Mutating a minibinder against a site-specific integrase

The target was a site-specific integrase from Eubacteriales.

Target sequence: MKDQYRDQCKIPTTYTEDEISRVLSAVERSSAIGKRNYLILLLAAEYGWRSGDIVSFQFSQIDWDSNRISFRQDKTDVPVEYPLLSSVGNAIIDYLKHGRPKSDAPEVIVSAEVGKHGTPLKPPTIHSIVCRYMREAGITHWKEKKHGPHSLRHSLASNMLKNNVSMPVIGTVLGHQRTETTKIYLKVDIGKLALCP

Starting binder sequence: MSKIDFLVVKVIQMQVYINSNDGNSKFGKKMLKALEDIREKADKIPDDDDEEKVEKLVKKYRKVAKKFEGSEKLREKIYGKKKR

Modelled complex:
Amino acid sequence: MKDQYRDQCKIPTTYTEDEISRVLSAVERSSAIGKRNYLILLLAAEYGWRSGDIVSFQFSQIDWDSNRISFRQDKTDVPVEYPLLSSVGNAIIDYLKHGRPKSDAPEVIVSAEVGKHGTPLKPPTIHSIVCRYMREAGITHWKEKKHGPHSLRHSLASNMLKNNVSMPVIGTVLGHQRTETTKIYLKVDIGKLALCP
Amino acid sequence: MSKIDFLVVKVIQMQVYINSNDGNSKFGKKMLKALEDIREKADKIPDDDDEEKVEKLVKKYRKVAKKFEGSEKLREKIYGKKKR
């Protein structure tokens, strides 16, 4: 069990940590839209969130005092809790101060397009954003399996497996089981997840 | 995260919360306007360079948050817990 991994099917669109870093680095963060898109990519890459959860991300879900994010997943209705990682918290602050158009919407992430100004994005837009930056980062095989944020989610799972994280723990991080992920993330070293003994 | 960054995110979060729960009342609109004033003043402080100004704004924010919490508790007392 400890050293035995279930034989995972080859996931043809998993990306290395270096490739994911290149995708994140492809975003020009000086613009309002760039700040938004960077946050979107971080949520997909570092938490493995699905498009529905990203567009539904609301201020009410963030506890800045305890550094936690809590919500019920859009697709499965499974309750999850994540630590507010410093990378994500900083990206949210940058977006709110320097990128987010004025809006009364409860969603953190909103459109800046004329006619849709200040309204939440739709899930297909998330997919388009991920694909855009994969292309701009020079990721050569991205078109063969077009799974936008799902490819980043699968890559998070794959990278955790490479660091000897058990399948039950990976399922918890990805929100496949009803549980709190805060303890798991608090035990994670940079670039590595560790099992609780 | 700087004190001014923390204040700005808390103000925005409270504005969204009030707008969703009591945004159309006279009281709610008054609280939203007070929060907008705090936000505008916070935007004029580029960093935490002026600790006294930052603390003054933090105190103003806390007063607004406390007033809104008091209003919510009074409404619960009078009408019960309706949203559950």

The structures and binding effects described here, however plausible, were all predicted and never measured.

1. The binder mutations Asn19Ala and Lys63Asp together scored below the starting design, which remained the parent sequence. Asn19, on helix 1, had rested against the target's Asp104, while Lys63, on helix 3, had no lasting contact. The variant could not be placed reliably on the target. Losing a polar side chain beside Asp104 may have mattered, but the two mutations were not separated.

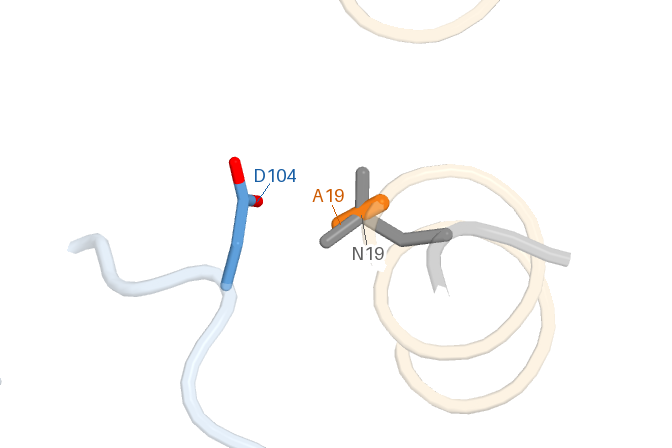
Asn19Ala beside the target's Asp104, with the old side chain in gray, the new one in orange and the target in blue. Here and below, any dashes link polar atoms that lie close in one sampled model; a bond that most other predictions lack is treated as absent in the text.

2. Val8Ile with Lys56Met scored above the parent sequence, and both were carried forward. On helix 1, Val8 had only grazed the target's Lys97, whereas the longer isoleucine settled against it, plausibly using the hydrocarbon part of the lysine. Position 56, on helix 3, had no stable target contact before or after. The binder's Arg39 also gained a hydrogen bond to the backbone of the target's Leu96. The contacts pointed toward Ile8, although it was not tested alone.

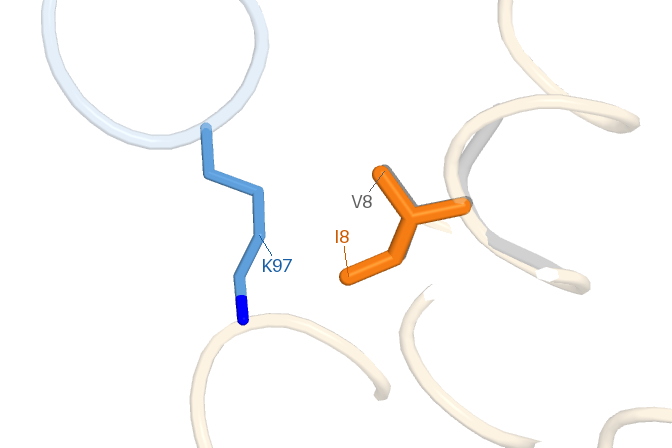
Val8Ile beside the target's Lys97.

3. Combining Val9Gly and Gly28Gln gave a variant that scored far below the new parent sequence. Val9, on helix 1, had lain against the target's Trp64, and Gly28, on helix 2, had no regular partner. No dependable binding arrangement emerged. Glycine offers no side chain to cover an aromatic ring and tends to loosen helices, so it was the likelier cause.

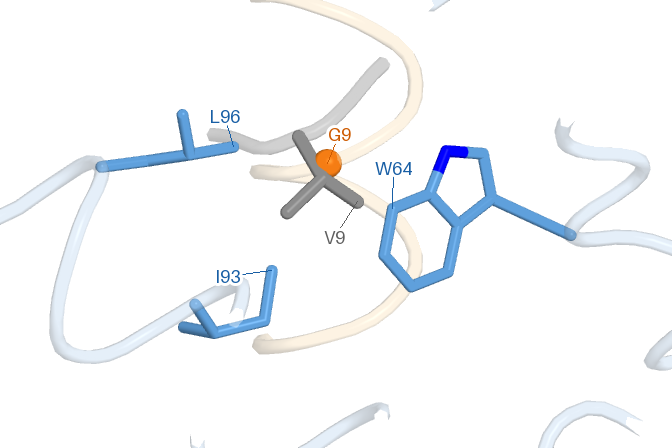
Val9Gly with the target's Trp64, Ile93 and Leu96.

4. Phe6Gln and Gln13Leu, both on helix 1, scored far below the parent sequence. Phe6 had leaned on the target's Trp64, while Gln13 had touched the target's Phe59 and hydrogen-bonded to the backbone there and at Ile62. The predicted complex became uncertain. Leucine cannot make those hydrogen bonds and glutamine is a more polar partner for tryptophan, so either could have been responsible.

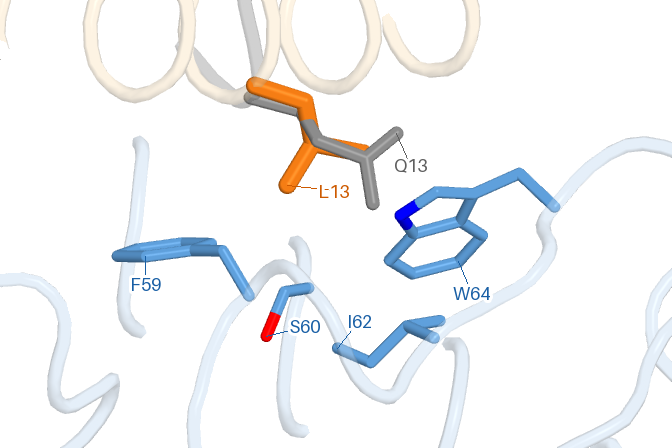
Gln13Leu laid onto the parent's pose, with the target's Phe59, Ile62 and Trp64.

5. With Lys10Ser and Glu36Leu, the design scored far below the parent sequence. Lys10 on helix 1 had formed a salt bridge with the target's Asp65, and Glu36 on helix 2 another with the target's Lys102. Both replacements were uncharged, which may explain why no convincing complex was found.

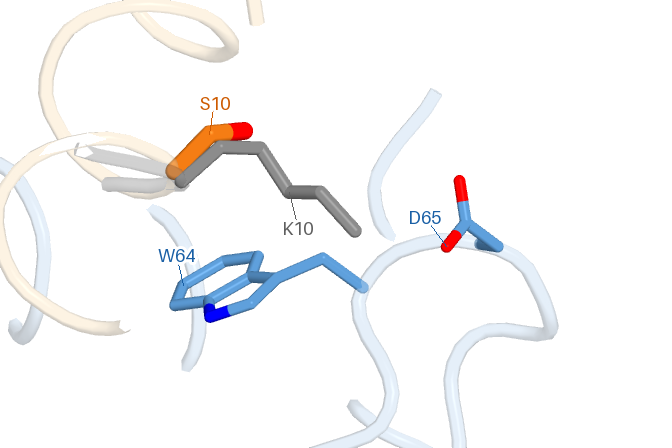
Lys10Ser laid onto the parent's pose, near the target's Trp64 and Asp65.

6. Ile8Ala plus Glu36Arg scored far below the parent sequence, with no reliable placement. Alanine removed most of the side chain that had met the target's Lys97. Arginine put a positive charge where Glu36 had paired with the target's Lys102, possibly turning attraction into repulsion.

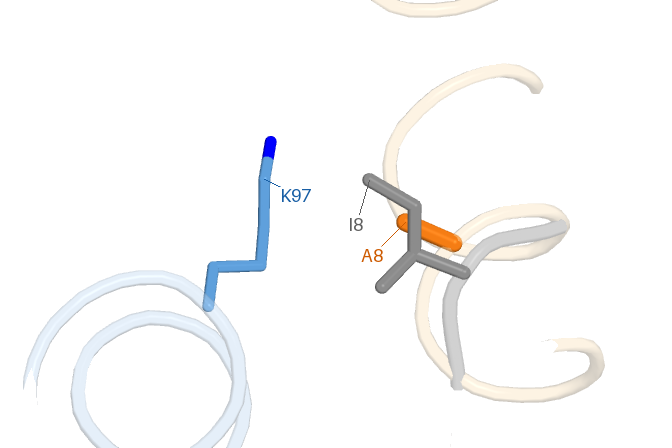
Ile8Ala beside the target's Lys97.

7. The round pairing Met1Phe with Val16Thr scored far below the parent sequence. Met1, in the binder's opening loop, had nestled against the target's Trp64 and Ile93, and Val16, on helix 1, against the target's Phe59 and Pro106. The variant's position was unresolved. A rigid ring may have fitted less well than flexible methionine, or threonine's hydroxyl may have been unwelcome on a nonpolar surface.

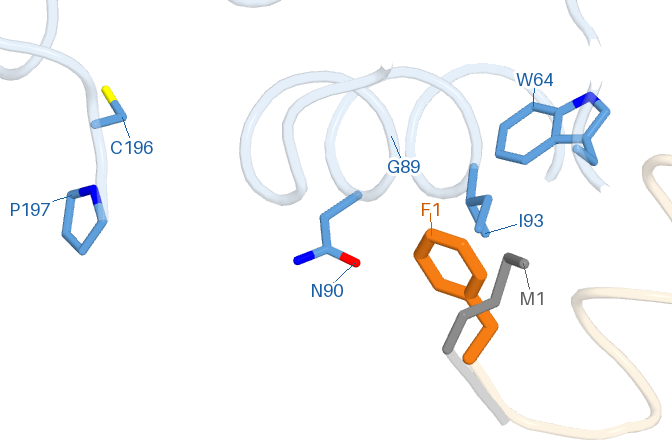
Met1Phe among the target's Trp64, Gly89, Asn90 and Ile93.

8. Ile12Met and Gln13Arg, neighbours on helix 1, scored far below the parent sequence. Ile12 had sat against the target's Phe59 and Leu96, next to the backbone hydrogen bonds made by Gln13. No trustworthy model of the new contacts resulted. Arginine can donate hydrogen bonds but may have been too long for this site, and methionine changed the shape of the adjacent nonpolar surface.

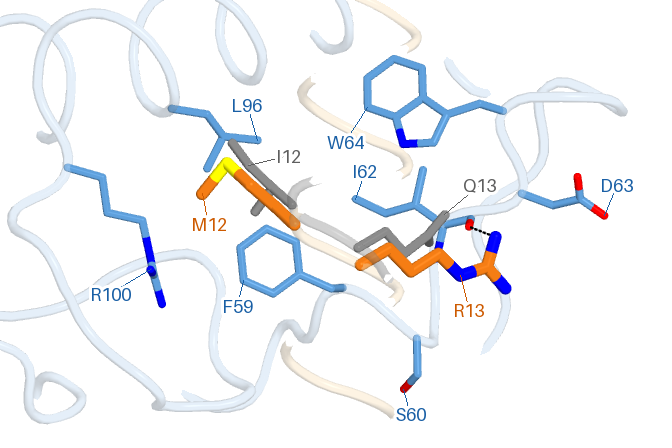
Gln13Arg and Ile12Met with the target's Phe59, Ile62, Trp64, Leu96 and Arg100.

9. Phe6Ile together with Val9Gly scored below the parent sequence. Both original side chains had pressed on the target's Trp64, but Ile6 now only brushed it, and Gly9 made slight contact with it and with the target's Ile93. The binder's Lys10 and Gln13 gained contacts with Trp64 and its Met1 reached the target's Gly89, while its Arg39 lost the backbone hydrogen bond. The gains apparently did not offset shrinking two side chains around the same ring.

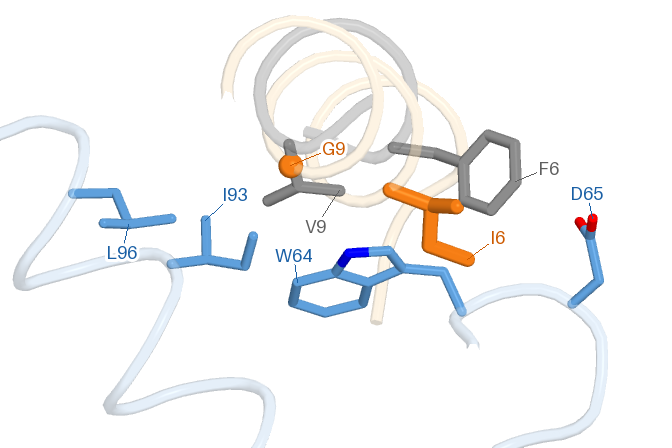
Val9Gly and Phe6Ile with the target's Trp64, Asp65, Ile93 and Leu96.

10. A variant carrying Val9Ala and Glu36Met scored below the parent sequence. Alanine still met the target's Trp64, but Met36 gave up the salt bridge to the target's Lys102 and found no substitute. Again the binder's Met1 reached the target's Gly89, and the hydrogen bond from the binder's Arg39 disappeared. The missing charge pair was a plausible cause, though the smaller side chain at position 9 could have contributed.

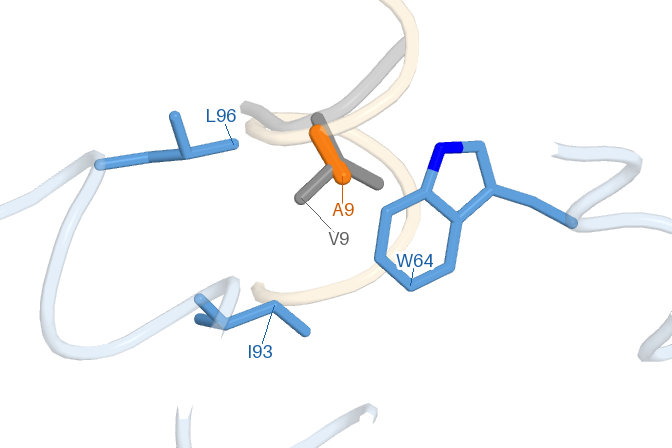
Val9Ala with the target's Trp64, Ile93 and Leu96.

11. On helix 2, Glu36Pro and Arg39Thr scored far below the parent sequence. They removed the side chains that had paired with the target's Lys102 and hydrogen-bonded to its Leu96 backbone, and the binder no longer took up a well-defined position. Proline, which lacks a backbone amide hydrogen, may also have distorted the helix.

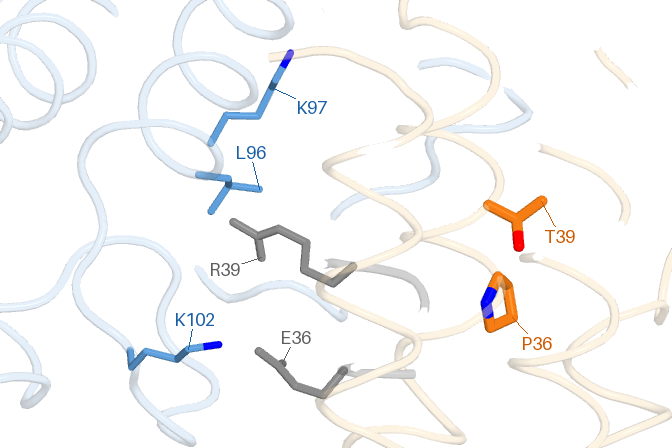
Arg39Thr and Glu36Pro laid onto the parent's pose, with the target's Leu96, Lys97 and Lys102.

12. Lys10Trp with Gln13Leu scored far below the parent sequence. The original residues had engaged the target's Asp65, Phe59 and Ile62, but the binder now sat differently, with Trp10 against the target's Arg68 and Leu13 against its Pro83. This shift suggested that the salt bridge and hydrogen bonds had helped to specify the orientation, as polar contacts often do.

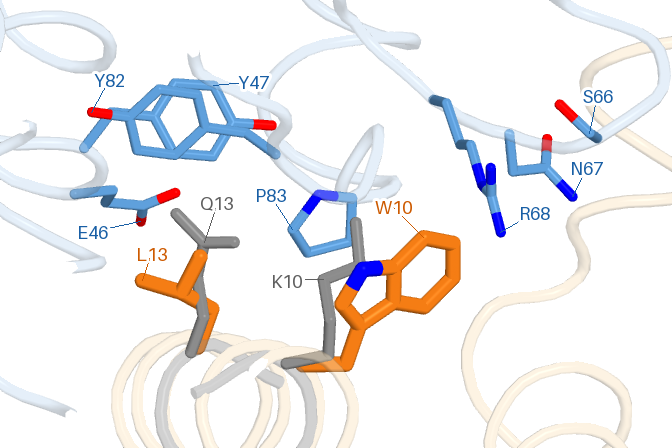
Gln13Leu and Lys10Trp, with the old binder laid onto the new pose, near the target's Arg68, Tyr82 and Pro83.

13. At the same positions, Lys10Ile and Gln13Val scored far below the parent sequence, and no credible complex was predicted. Neither side chain could replace the salt bridge to the target's Asp65 or the hydrogen bonds to its backbone. Thus smaller nonpolar residues, like the bulkier pair before them, seemed poorly suited here.

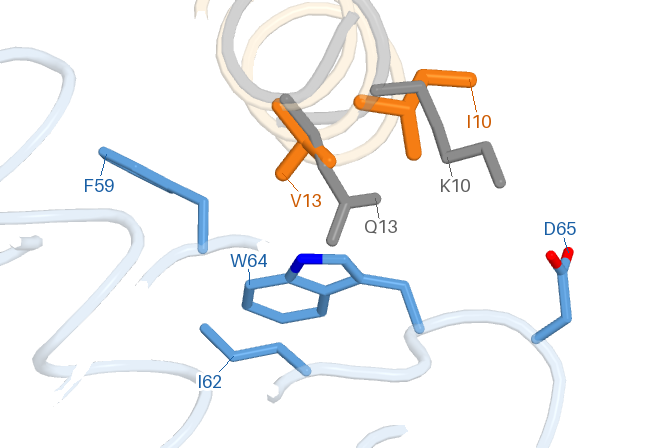
Gln13Val and Lys10Ile laid onto the parent's pose, with the target's Phe59, Ile62, Trp64 and Asp65.

14. Phe6Ile combined with Lys63Asp scored above the parent sequence and replaced it. With Val9 present, Ile6 lay against the target's Trp64 as phenylalanine had, while position 63 still had no lasting contact. The binder's Met1 gained the target's Leu84 and Gly89, and Val9 gained the target's Ile93. Farther along the binder, Ile12, Gln13 and Val16 lost their respective contacts with the target's Phe59, Ile62 backbone and Pro106. A closer fit near the start of helix 1 may have outweighed these losses, but neither mutation was isolated. Each had appeared in a lower-scoring pair, in rounds 1 and 9, showing why a pair's result cannot simply be assigned to both members.

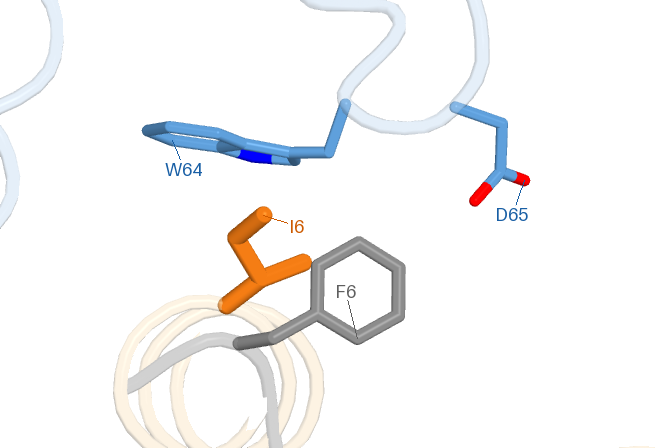
Phe6Ile beside the target's Trp64 and Asp65.

15. Val9Gly and Lys53Glu scored far below this updated parent sequence. Val9 had fitted against the target's Trp64, Ile93 and Leu96, whereas glycine only skimmed the first two. Position 53, on helix 3, had no stable contact in either form. Some contacts were gained elsewhere, but the binder's Met1, Ile6 and Val16 parted from the target's Leu84, Trp64 and Asp104, respectively. Val9 therefore seemed to help seat the whole helix.

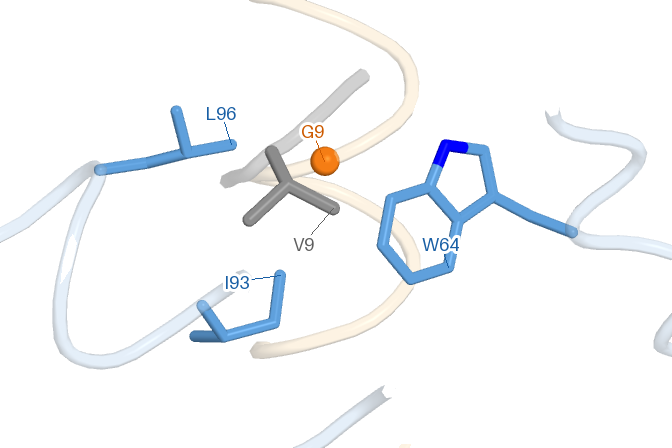
Val9Gly near the target's Trp64, Ile93 and Leu96.

16. Paired with Asn19Ala, Val9Gly scored far below the parent sequence. Ala19 kept asparagine's contact with the target's Asp104, but Gly9 hardly reached the target's Trp64 and Ile93, and the losses of round 15 recurred. Glycine at position 9 had scored lower with every partner mutation, strengthening the inference that the valine mattered.

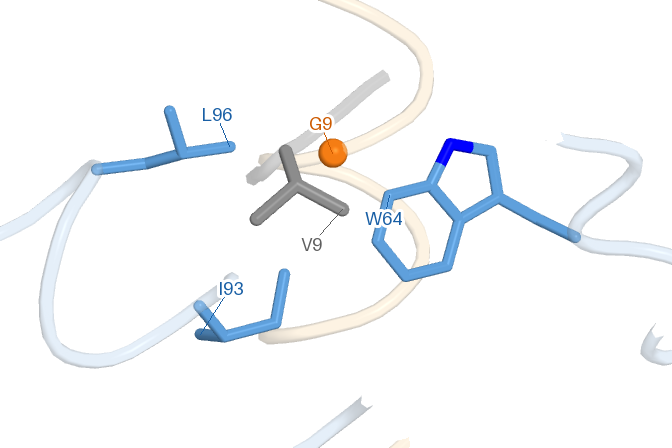
Val9Gly alongside the target's Trp64, Ile93 and Leu96.

17. Ser20Asn and Lys83Asn scored about level with the parent sequence and were not kept. Ser20, on helix 1, had only grazed the target's Asp104, whereas Asn20 hydrogen-bonded to its backbone, and the binder's Asn19 also gained a hydrogen bond to that residue. Position 83, in a loop, had no steady partner before or after. Meanwhile the binder's Met1 and Val16 lost the target's Leu84 and Asp104, respectively, so gains and losses may have cancelled.

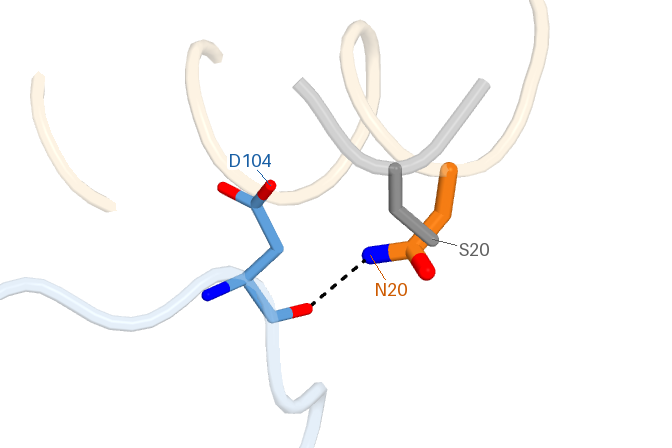
Ser20Asn beside the target's Asp104.

The best design overall came from round 14 and carried Phe6Ile, Val8Ile, Lys56Met and Lys63Asp. It scored far above the starting design, and its interface was predicted with confidence.

Final binder sequence: MSKIDILIVKVIQMQVYINSNDGNSKFGKKMLKALEDIREKADKIPDDDDEEKVEMLVKKYRDVAKKFEGSEKLREKIYGKKKR

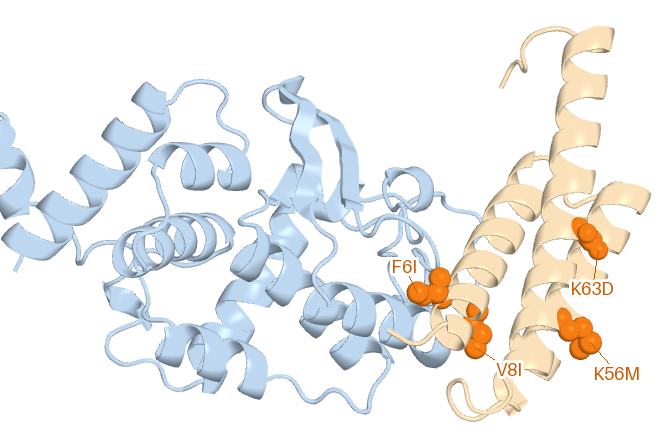
The final complex, with the target in pale blue, the binder in pale orange and the side chains that differ from the start as orange spheres.

For this target, the predictions favored a nonpolar face along helix 1 and the loop before it. The binder's Met1, Ile6 and Val9 gathered around the target's Trp64, with Val9 also reaching the target's Ile93 and Leu96. The binder's Ile8, Ile12 and Val16 extended that face to the target's Lys97, Leu96 and Phe59, respectively. Alongside it, the favored design had a positive Lys10 for the target's Asp65, a negative Asp5 (never varied) for the target's Lys97, and Asn19 against the target's Asp104. Its Gln13 touched the target's Phe59 and hydrogen-bonded to the target's Trp64.

The predictions also favored keeping the binder's Glu36: every variant that replaced it scored lower, although its salt bridge was not among the final contacts. They argued against glycine at binder position 9, nonpolar residues or arginine at 13, and loss of charge at 10 or 36. Because mutations always came in pairs, these preferences were best supported where the same position was changed repeatedly with the same result.